Reshaping a minibinder against adenine phosphoribosyltransferase

The binder covers a surface of adenine phosphoribosyltransferase from Dichelobacter nodosus where several loops meet neighbouring strands and helices, mixing hydrophobic side chains, charged groups and exposed backbone. It is a 74-residue minibinder with three helices.

Target sequence: MNMDWKNLIINIPDYPKAGINFKDITPLLANGAGFKAAIEEMAMICERQNAIPDVLACPEARGFIFAAALAHRLGIGFIPLRKPHKLPREVAHINYGLEYGEDCLEVHKQDIKKGMRIMMVDDVLATGGTMHACMNLLQSLGAEIIGAMFLLELTALKGREKLGTAAVYSLIQD

Starting binder: MSAGEAEAMLKPIYYAIAVLPGPAHGRRMADLAEDPATSDEEVERYFDELLAEFGDDYRSDLEEFRRMFRRARQ

Backbone model:
């Protein structure tokens, strides 16, 4: 295992506040060998866990960076989940967070097949609410969610617990 | 809630706001929350501003952070 790509992440101490170590991942994205190595680590987790999916799925937008690169590495596709009115074909949707205002995510209904094995991807796992909604939507269409993959997990926010029994993989835990 | 317990609850939120909307927003939220002169209305107004600008991307997280802030400030 090569850990050099994590060294490309700039750690800004005591930011935004004392006792917090802020991670700036943009140098990782700008370095081809580093970015490739990070994606390779994601792919190896899928391979070692017997968790190679039929397709990836990712909510918009920032996570698309990792979903597209990982899909390319694995030789599979990825399916975006997007906010309303951005997808051109027939959609299925889920409304979530209704108590304080409605949020909604959509996916092309025809892209999800019953029994399709899906790995979810995003860049950051924070509270897990968006990812939880995505997983519920895809499961309602008959997909099997085999796990969720993240670059950075903010462990104090307990997003992993929000996702319940789903396998959660994160490359960096803060 | 003790001051130490509130700090432990809120620090992860400052970091998450810095990671999701952006670094300056996390810094601003931390500055507001830690100034004893800051009113609850000022905190709520800043969450309204974050939601107006970043709600399309982060509404679920920001609303949960707002709820956690309310608990910590009780």
């Amino acid at each position: 295992m090569n850990m050099d790509w994590k060294n490309l992440i700039i750690n800004i101490p005591d930011y935004p506040k004392a006792g917090i170590n802020f991670k700036d991942i943009t140098p990782l994205l700008a370095n081809g060998a580093g970015f490739k190595a990070a994606i390779e680590e994601m792919a190896m987790i899928c391979e070692r866990q017997n968790a190679i999916p039929d397709v990836l799925a990712c909510p918009e937008a920032r996570g698309f960076i990792f979903a597209a690169a990982l899909a390319h590495r694995l030789g599979i596709g990825f399916i975006p989940l997007r906010k309303p009115h951005k997808l051109p074909r027939e959609v299925a949707h889920i409304n979530y967070g209704l108590e304080y205002g409605e949020d909604c995510l959509e996916v092309h209904k025809q892209d999800i097949k019953k029994g399709m094995r899906i790995m979810m991807v995003d860049d950051v796992l924070a509270t897990g609410g968006t990812m939880h909604a995505c997983m519920n939507l895809l499961q309602s269409l008959g997909a099997e969610i085999i796990g969720a993959m993240f670059l950075l997990e903010l462990t104090a926010l307990k997003g992993r617990e929000k996702l319940g029994t789903a396998a959660v993989y994160s490359l960096i835990q803060d | 809630m003790s001051a130490g317990e509130a700090e432990a609850m809120l620090k992860p939120i400052y970091y998450a706001i810095a990671v999701l909307p952006g670094p300056a927003h996390g810094r601003r939220m931390a500055d507001l929350a830690e100034d004893p002169a800051t009113s609850d209305e000022e905190v709520e107004r800043y969450f309204d501003e974050l939601l107006a600008e970043f709600g399309d991307d982060y509404r679920s997280d920001l609303e949960e952070f707002r709820r956690m802030f309310r608990r910590a400030r009780q």

Every structure here is predicted, and each verdict on binding is computed from the modelled interface rather than measured. Each step alters the current lead, which at first is the starting binder.

Step 1 pairs Y15T with D56S, and computed binding stays about level. On helix 1, binder Y15 lies against target I20, F22 and L154 and hydrogen bonds to target D174; threonine trades all this for a hydrogen bond to the backbone of target N21. On helix 3, serine at 56 stays in touch with target K83 and adds a backbone hydrogen bond to target D103. Gains and losses may cancel, and neither replacement is kept.

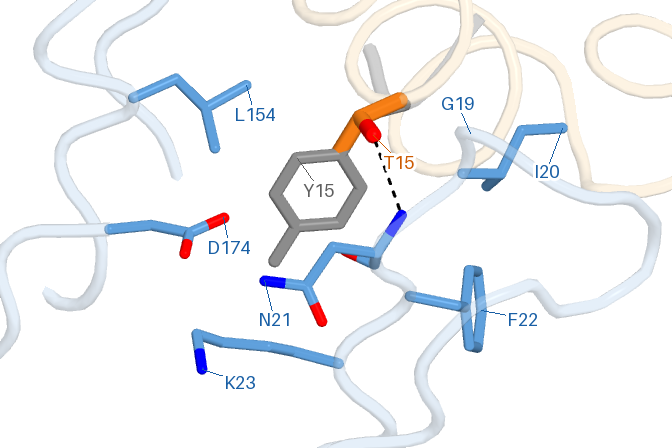
Binder Y15T near target I20, N21, F22 and D174, with the old side chain gray, the new one orange and target residues blue. Dashes in these pictures mark polar contacts in a single prediction; some don't hold up in repeat predictions, and the text doesn't count them.

Step 2 brings R27K and E63W, and predicted affinity increases. On helix 2, lysine retains the arginine's contact with target P16 and also reaches target Y15. On helix 3, the glutamate only grazes target Y100, whereas tryptophan rests against target L98 and Y100. A broad aromatic ring plausibly suits these side chains, although either replacement could account for the gain. Both enter the current lead.

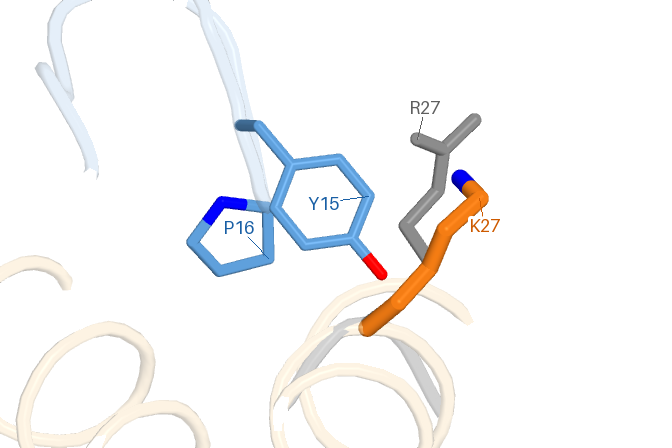
Binder R27K beside target Y15 and P16.

With A18M in step 3, predicted binding is far weaker. This helix 1 alanine sits against target P16 and F22, and with methionine the binder can no longer be placed reliably on the target. The likely reading is that the space fits a methyl group and little more. Alanine stays.

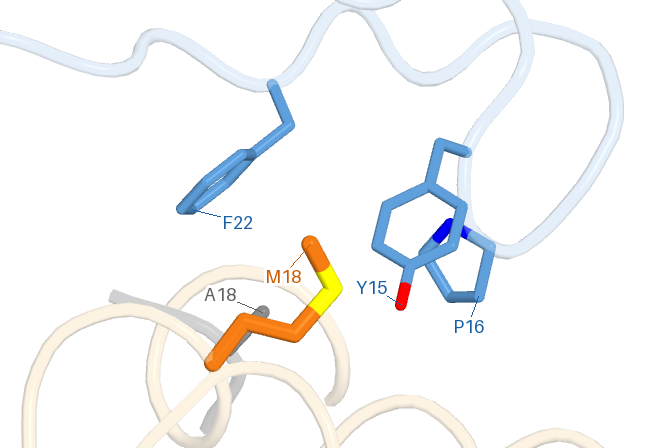
Binder A18M with target Y15, P16 and F22.

Step 4, combining Y14R and D56T, underperforms the current lead by a wide margin in silico. Beforehand, binder Y14 on helix 1 leans on target K17 and I20, and the backbone of binder D56 hydrogen bonds to target K83. The variant gives no dependable model of the complex. Arginine might repel the nearby lysine, or branched threonine might strain helix 3, but the effects cannot be separated. Both are dropped.

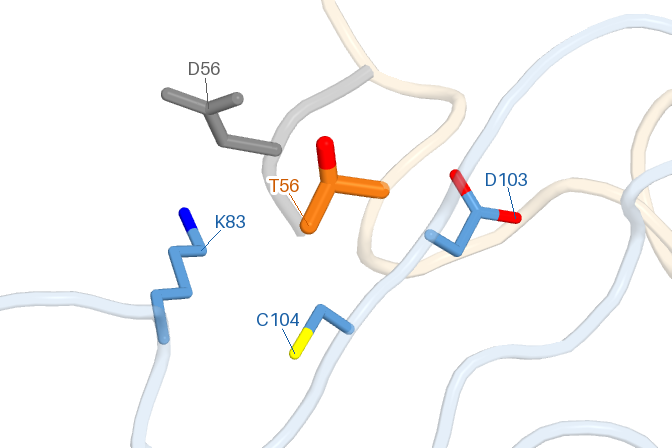
Binder D56T near target K83, D103 and C104.

In step 5, E7A and W63R are made together, and computed binding goes down. Position 7 on helix 1 makes no lasting contact in either form. At 63, arginine gives up the tryptophan's contacts with target L98 and Y100, instead touching target G101 and hydrogen bonding to its backbone. This suggests that the aromatic packing is worth more than the new bond, though E7A may contribute. The current lead stands.

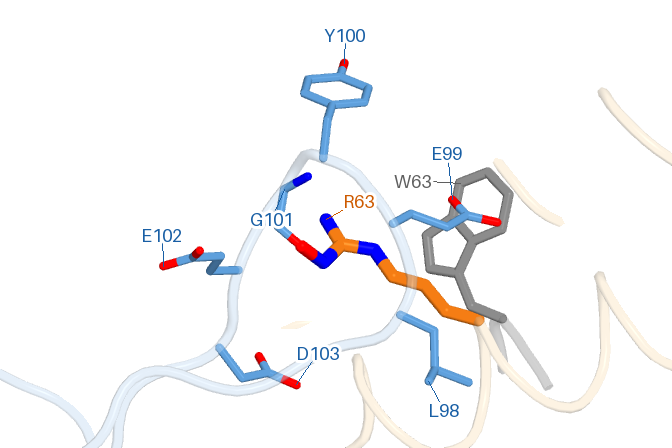
Binder W63R alongside target L98, Y100 and G101.

Step 6 introduces K27S and R59A, and predicted affinity decreases sharply. Serine at 27 still meets target Y15 but loses target P16. On helix 3, binder R59 forms a salt bridge with target D103, which the short, uncharged alanine hardly reaches. Lost charge pairing and lost packing probably outweigh a new backbone hydrogen bond from binder G55 to target K83. The pair is discarded.

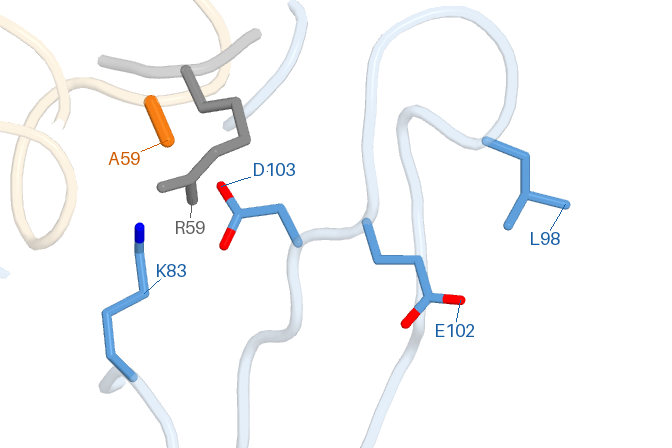
Binder R59A near target K83, E102 and D103.

A18K and F65Y, in step 7, make predicted binding much weaker. In the current lead, binder F65 on helix 3 contacts target T127 and L157; the variant's placement is too uncertain to reveal new contacts. Crowding at binder position 18 would agree with the methionine result, but the added hydroxyl at 65 could also be costly. Neither is retained.

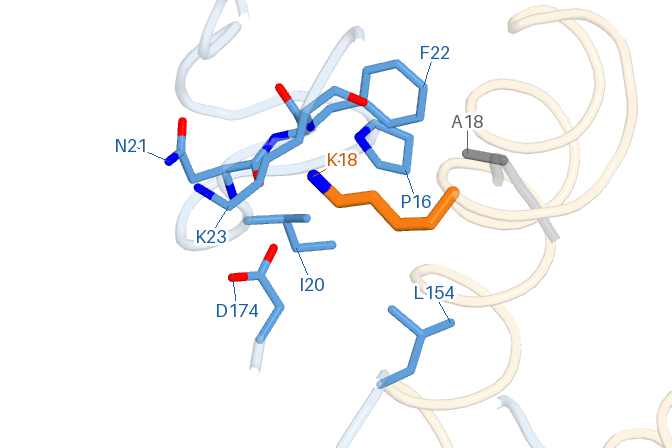
Binder A18K, with the variant laid onto the earlier design's pose, near target P16, I20 and F22.

Step 8 joins Y15K with P21L, both on helix 1, and the variant outperforms the current lead in silico. Lysine keeps the tyrosine's contact with target I20, hydrogen bonds to the backbone of target N21 and forms a salt bridge with target D174. Binder V19 now touches target L154, which the tyrosine used to cover. Threonine also bonds to target N21 in step 1, without a net gain, so the salt bridge is an attractive explanation. However, leucine at 21 may favor the helix more than proline does, even though neither consistently touches the target. Both replacements carry forward.

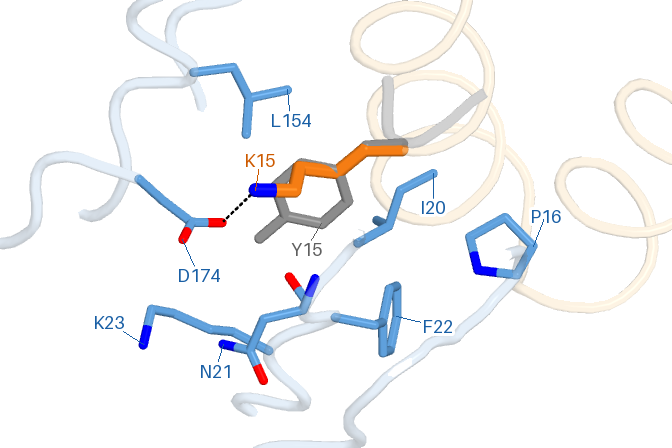
Binder Y15K among target I20, N21, L154 and D174.

Step 9 makes L20Y and F65I, and computed binding goes down steeply. On helix 1, binder L20 touches target V124 and bonds through its backbone to target R62; tyrosine contacts target A126 instead. Isoleucine at 65 loses target L157 and only brushes target T127. Binder V19, D56 and D61 lose contacts too, suggesting that the altered shapes disturb the wider fit despite some new contacts elsewhere. The current lead is unchanged.

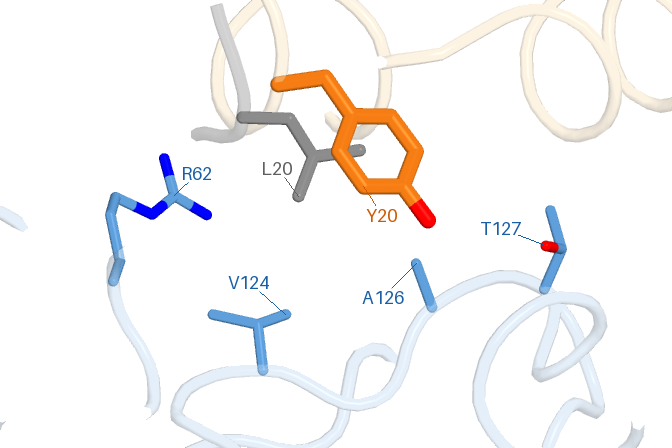
Binder L20Y with target R62, V124, A126 and T127.

In step 10, T38A and D40E leave predicted affinity essentially unchanged. Binder position 38 lies in the loop before helix 3, and 40 lies in that helix. Neither engages the target persistently before or after, which fits the outcome. They are not adopted.

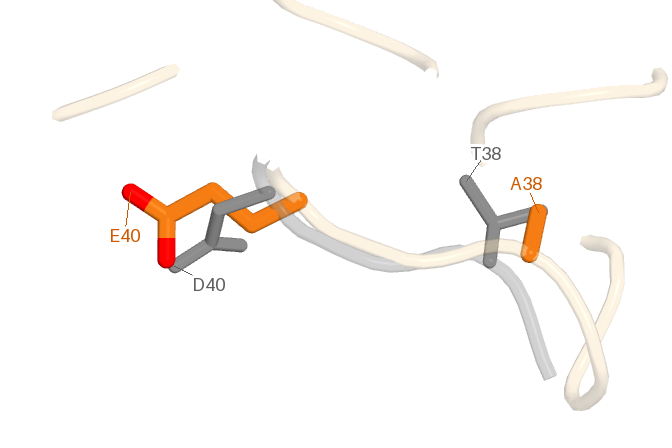
Binder T38A and D40E, with no target residue close enough to draw.

Step 11 couples S39T with D40E and performs much like the current lead in silico. These conservative changes, in the same loop and helix, neither create nor remove a stable target contact. They too are set aside.

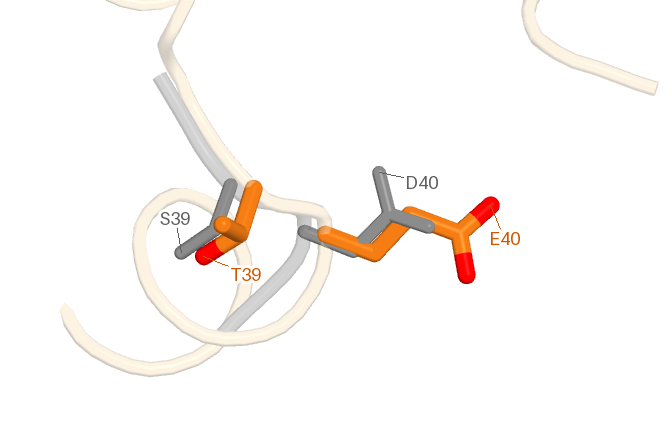
Binder S39T and D40E, with no target residue within drawing distance.

For D56E and D61R in step 12, predicted binding is far weaker. Binder D61 on helix 3 hydrogen bonds to both the backbone and side chain of target T127, a role well suited to a compact carboxylate. Arginine bonds to target T130 instead, and binder F65 comes away from target T127 and L157. Glutamate at 56 swaps the backbone bond to target K83 for a salt bridge with target K86. Disruption around target T127 is a plausible cause, though not isolated, and both replacements are rejected.

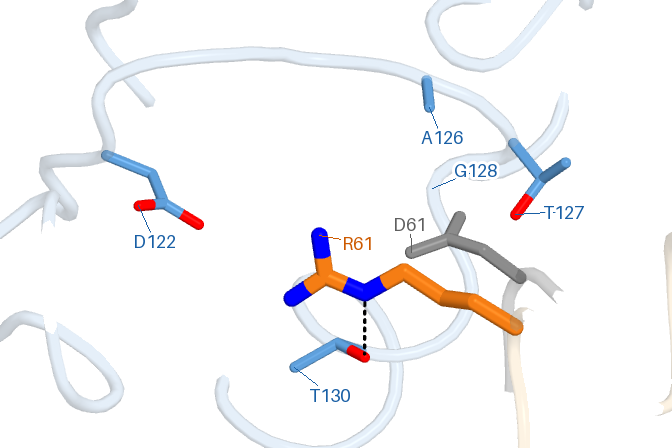
Binder D61R near target D122, T127, G128 and T130.

Step 13 makes P12F alone, and predicted affinity decreases greatly. The helix 1 proline touches target A156, while phenylalanine reaches target L154 and L157 as well. The contacts do not explain the loss; the ring may be too bulky, or proline may set a useful backbone shape. Proline remains.

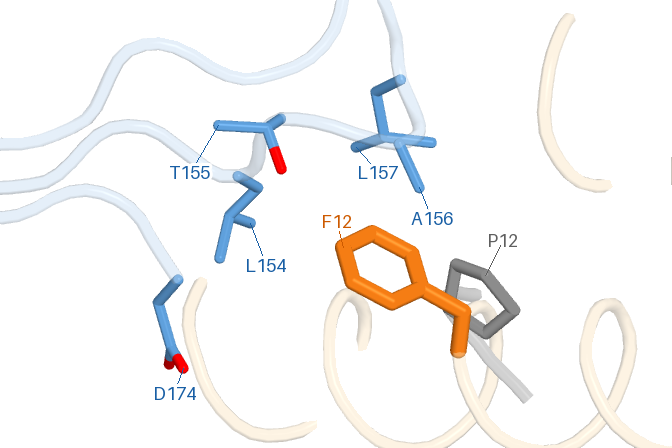
Binder P12F beside target L154, A156 and L157.

With I17L in step 14, computed binding holds roughly steady. Neither side chain at this helix 1 position maintains contact with the target. Elsewhere, binder R67 gains contact with target Y100 while binder D61 loses its packing against target T127. The current lead keeps isoleucine.

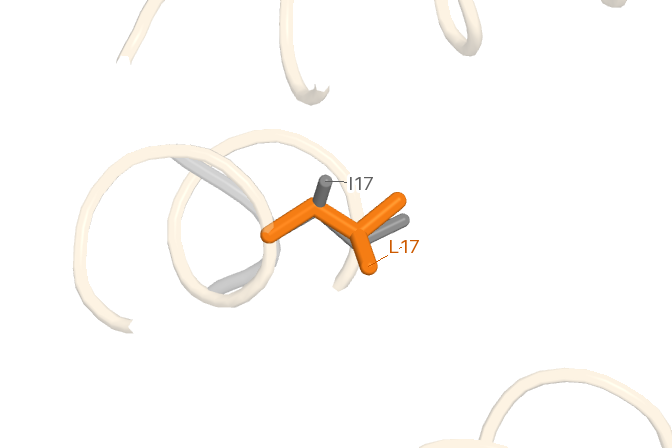
Binder I17L, with no target residue near enough to show.

Step 15 introduces A33V on helix 2, and predicted binding is stronger. Neither alanine nor valine has a consistent target contact, but binder L20 now meets target A126, and binder M68 meets target L157. The effect appears indirect, perhaps through an adjustment in how the helices sit together. The replacement is kept.

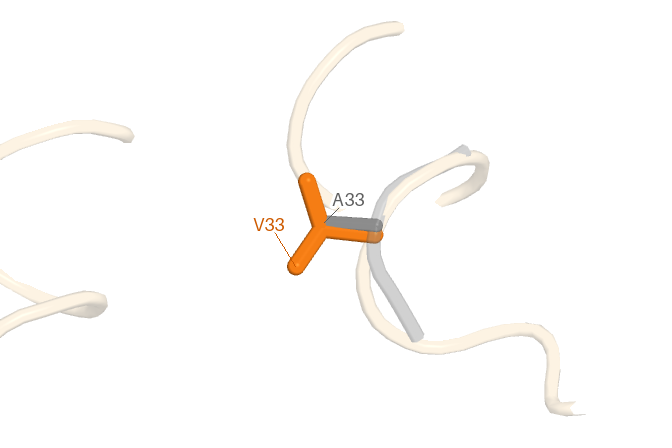
Binder A33V, with no target residue close enough to appear.

The best design overall carries Y15K, P21L, R27K, A33V and E63W. Its predicted binding is far stronger than the starting binder's, and its interface is modelled with confidence.

Final binder: MSAGEAEAMLKPIYKAIAVLLGPAHGKRMADLVEDPATSDEEVERYFDELLAEFGDDYRSDLWEFRRMFRRARQ

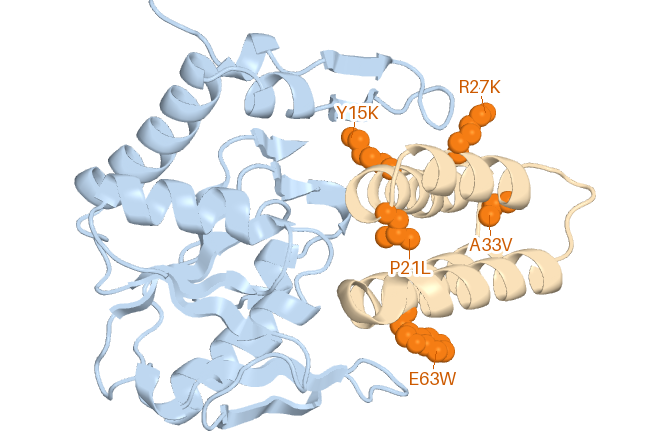
The whole final complex, with the target pale blue, the binder pale orange and side chains that differ from the start as orange spheres.

Against this target, the predictions favor a closely fitting helix 1: compact P12 and A18, aromatic Y14 against target K17 and I20, and aliphatic V19 and L20 around target V124. They favor complementary charges, with binder K15, E34 and R59 facing target D174, K17 and D103 respectively, and a long side chain at binder position 27 to reach target P16. On helix 3 they favor aspartate at 61 for target T127, tryptophan at 63 for target Y100, and phenylalanine at 65 for target T127 and L157. Many of these preferences rest on paired replacements or on modelled contacts alone.

The clearest thing to avoid is bulk at binder positions 12 and 18. Reversing the charge at 61, shortening 27 and 59 together, or reshaping 20 and 65 together also looks unfavorable. Modest changes at 17 and 38 to 40 make little computed difference, while valine at 33 shows that a position outside the interface can still raise predicted affinity.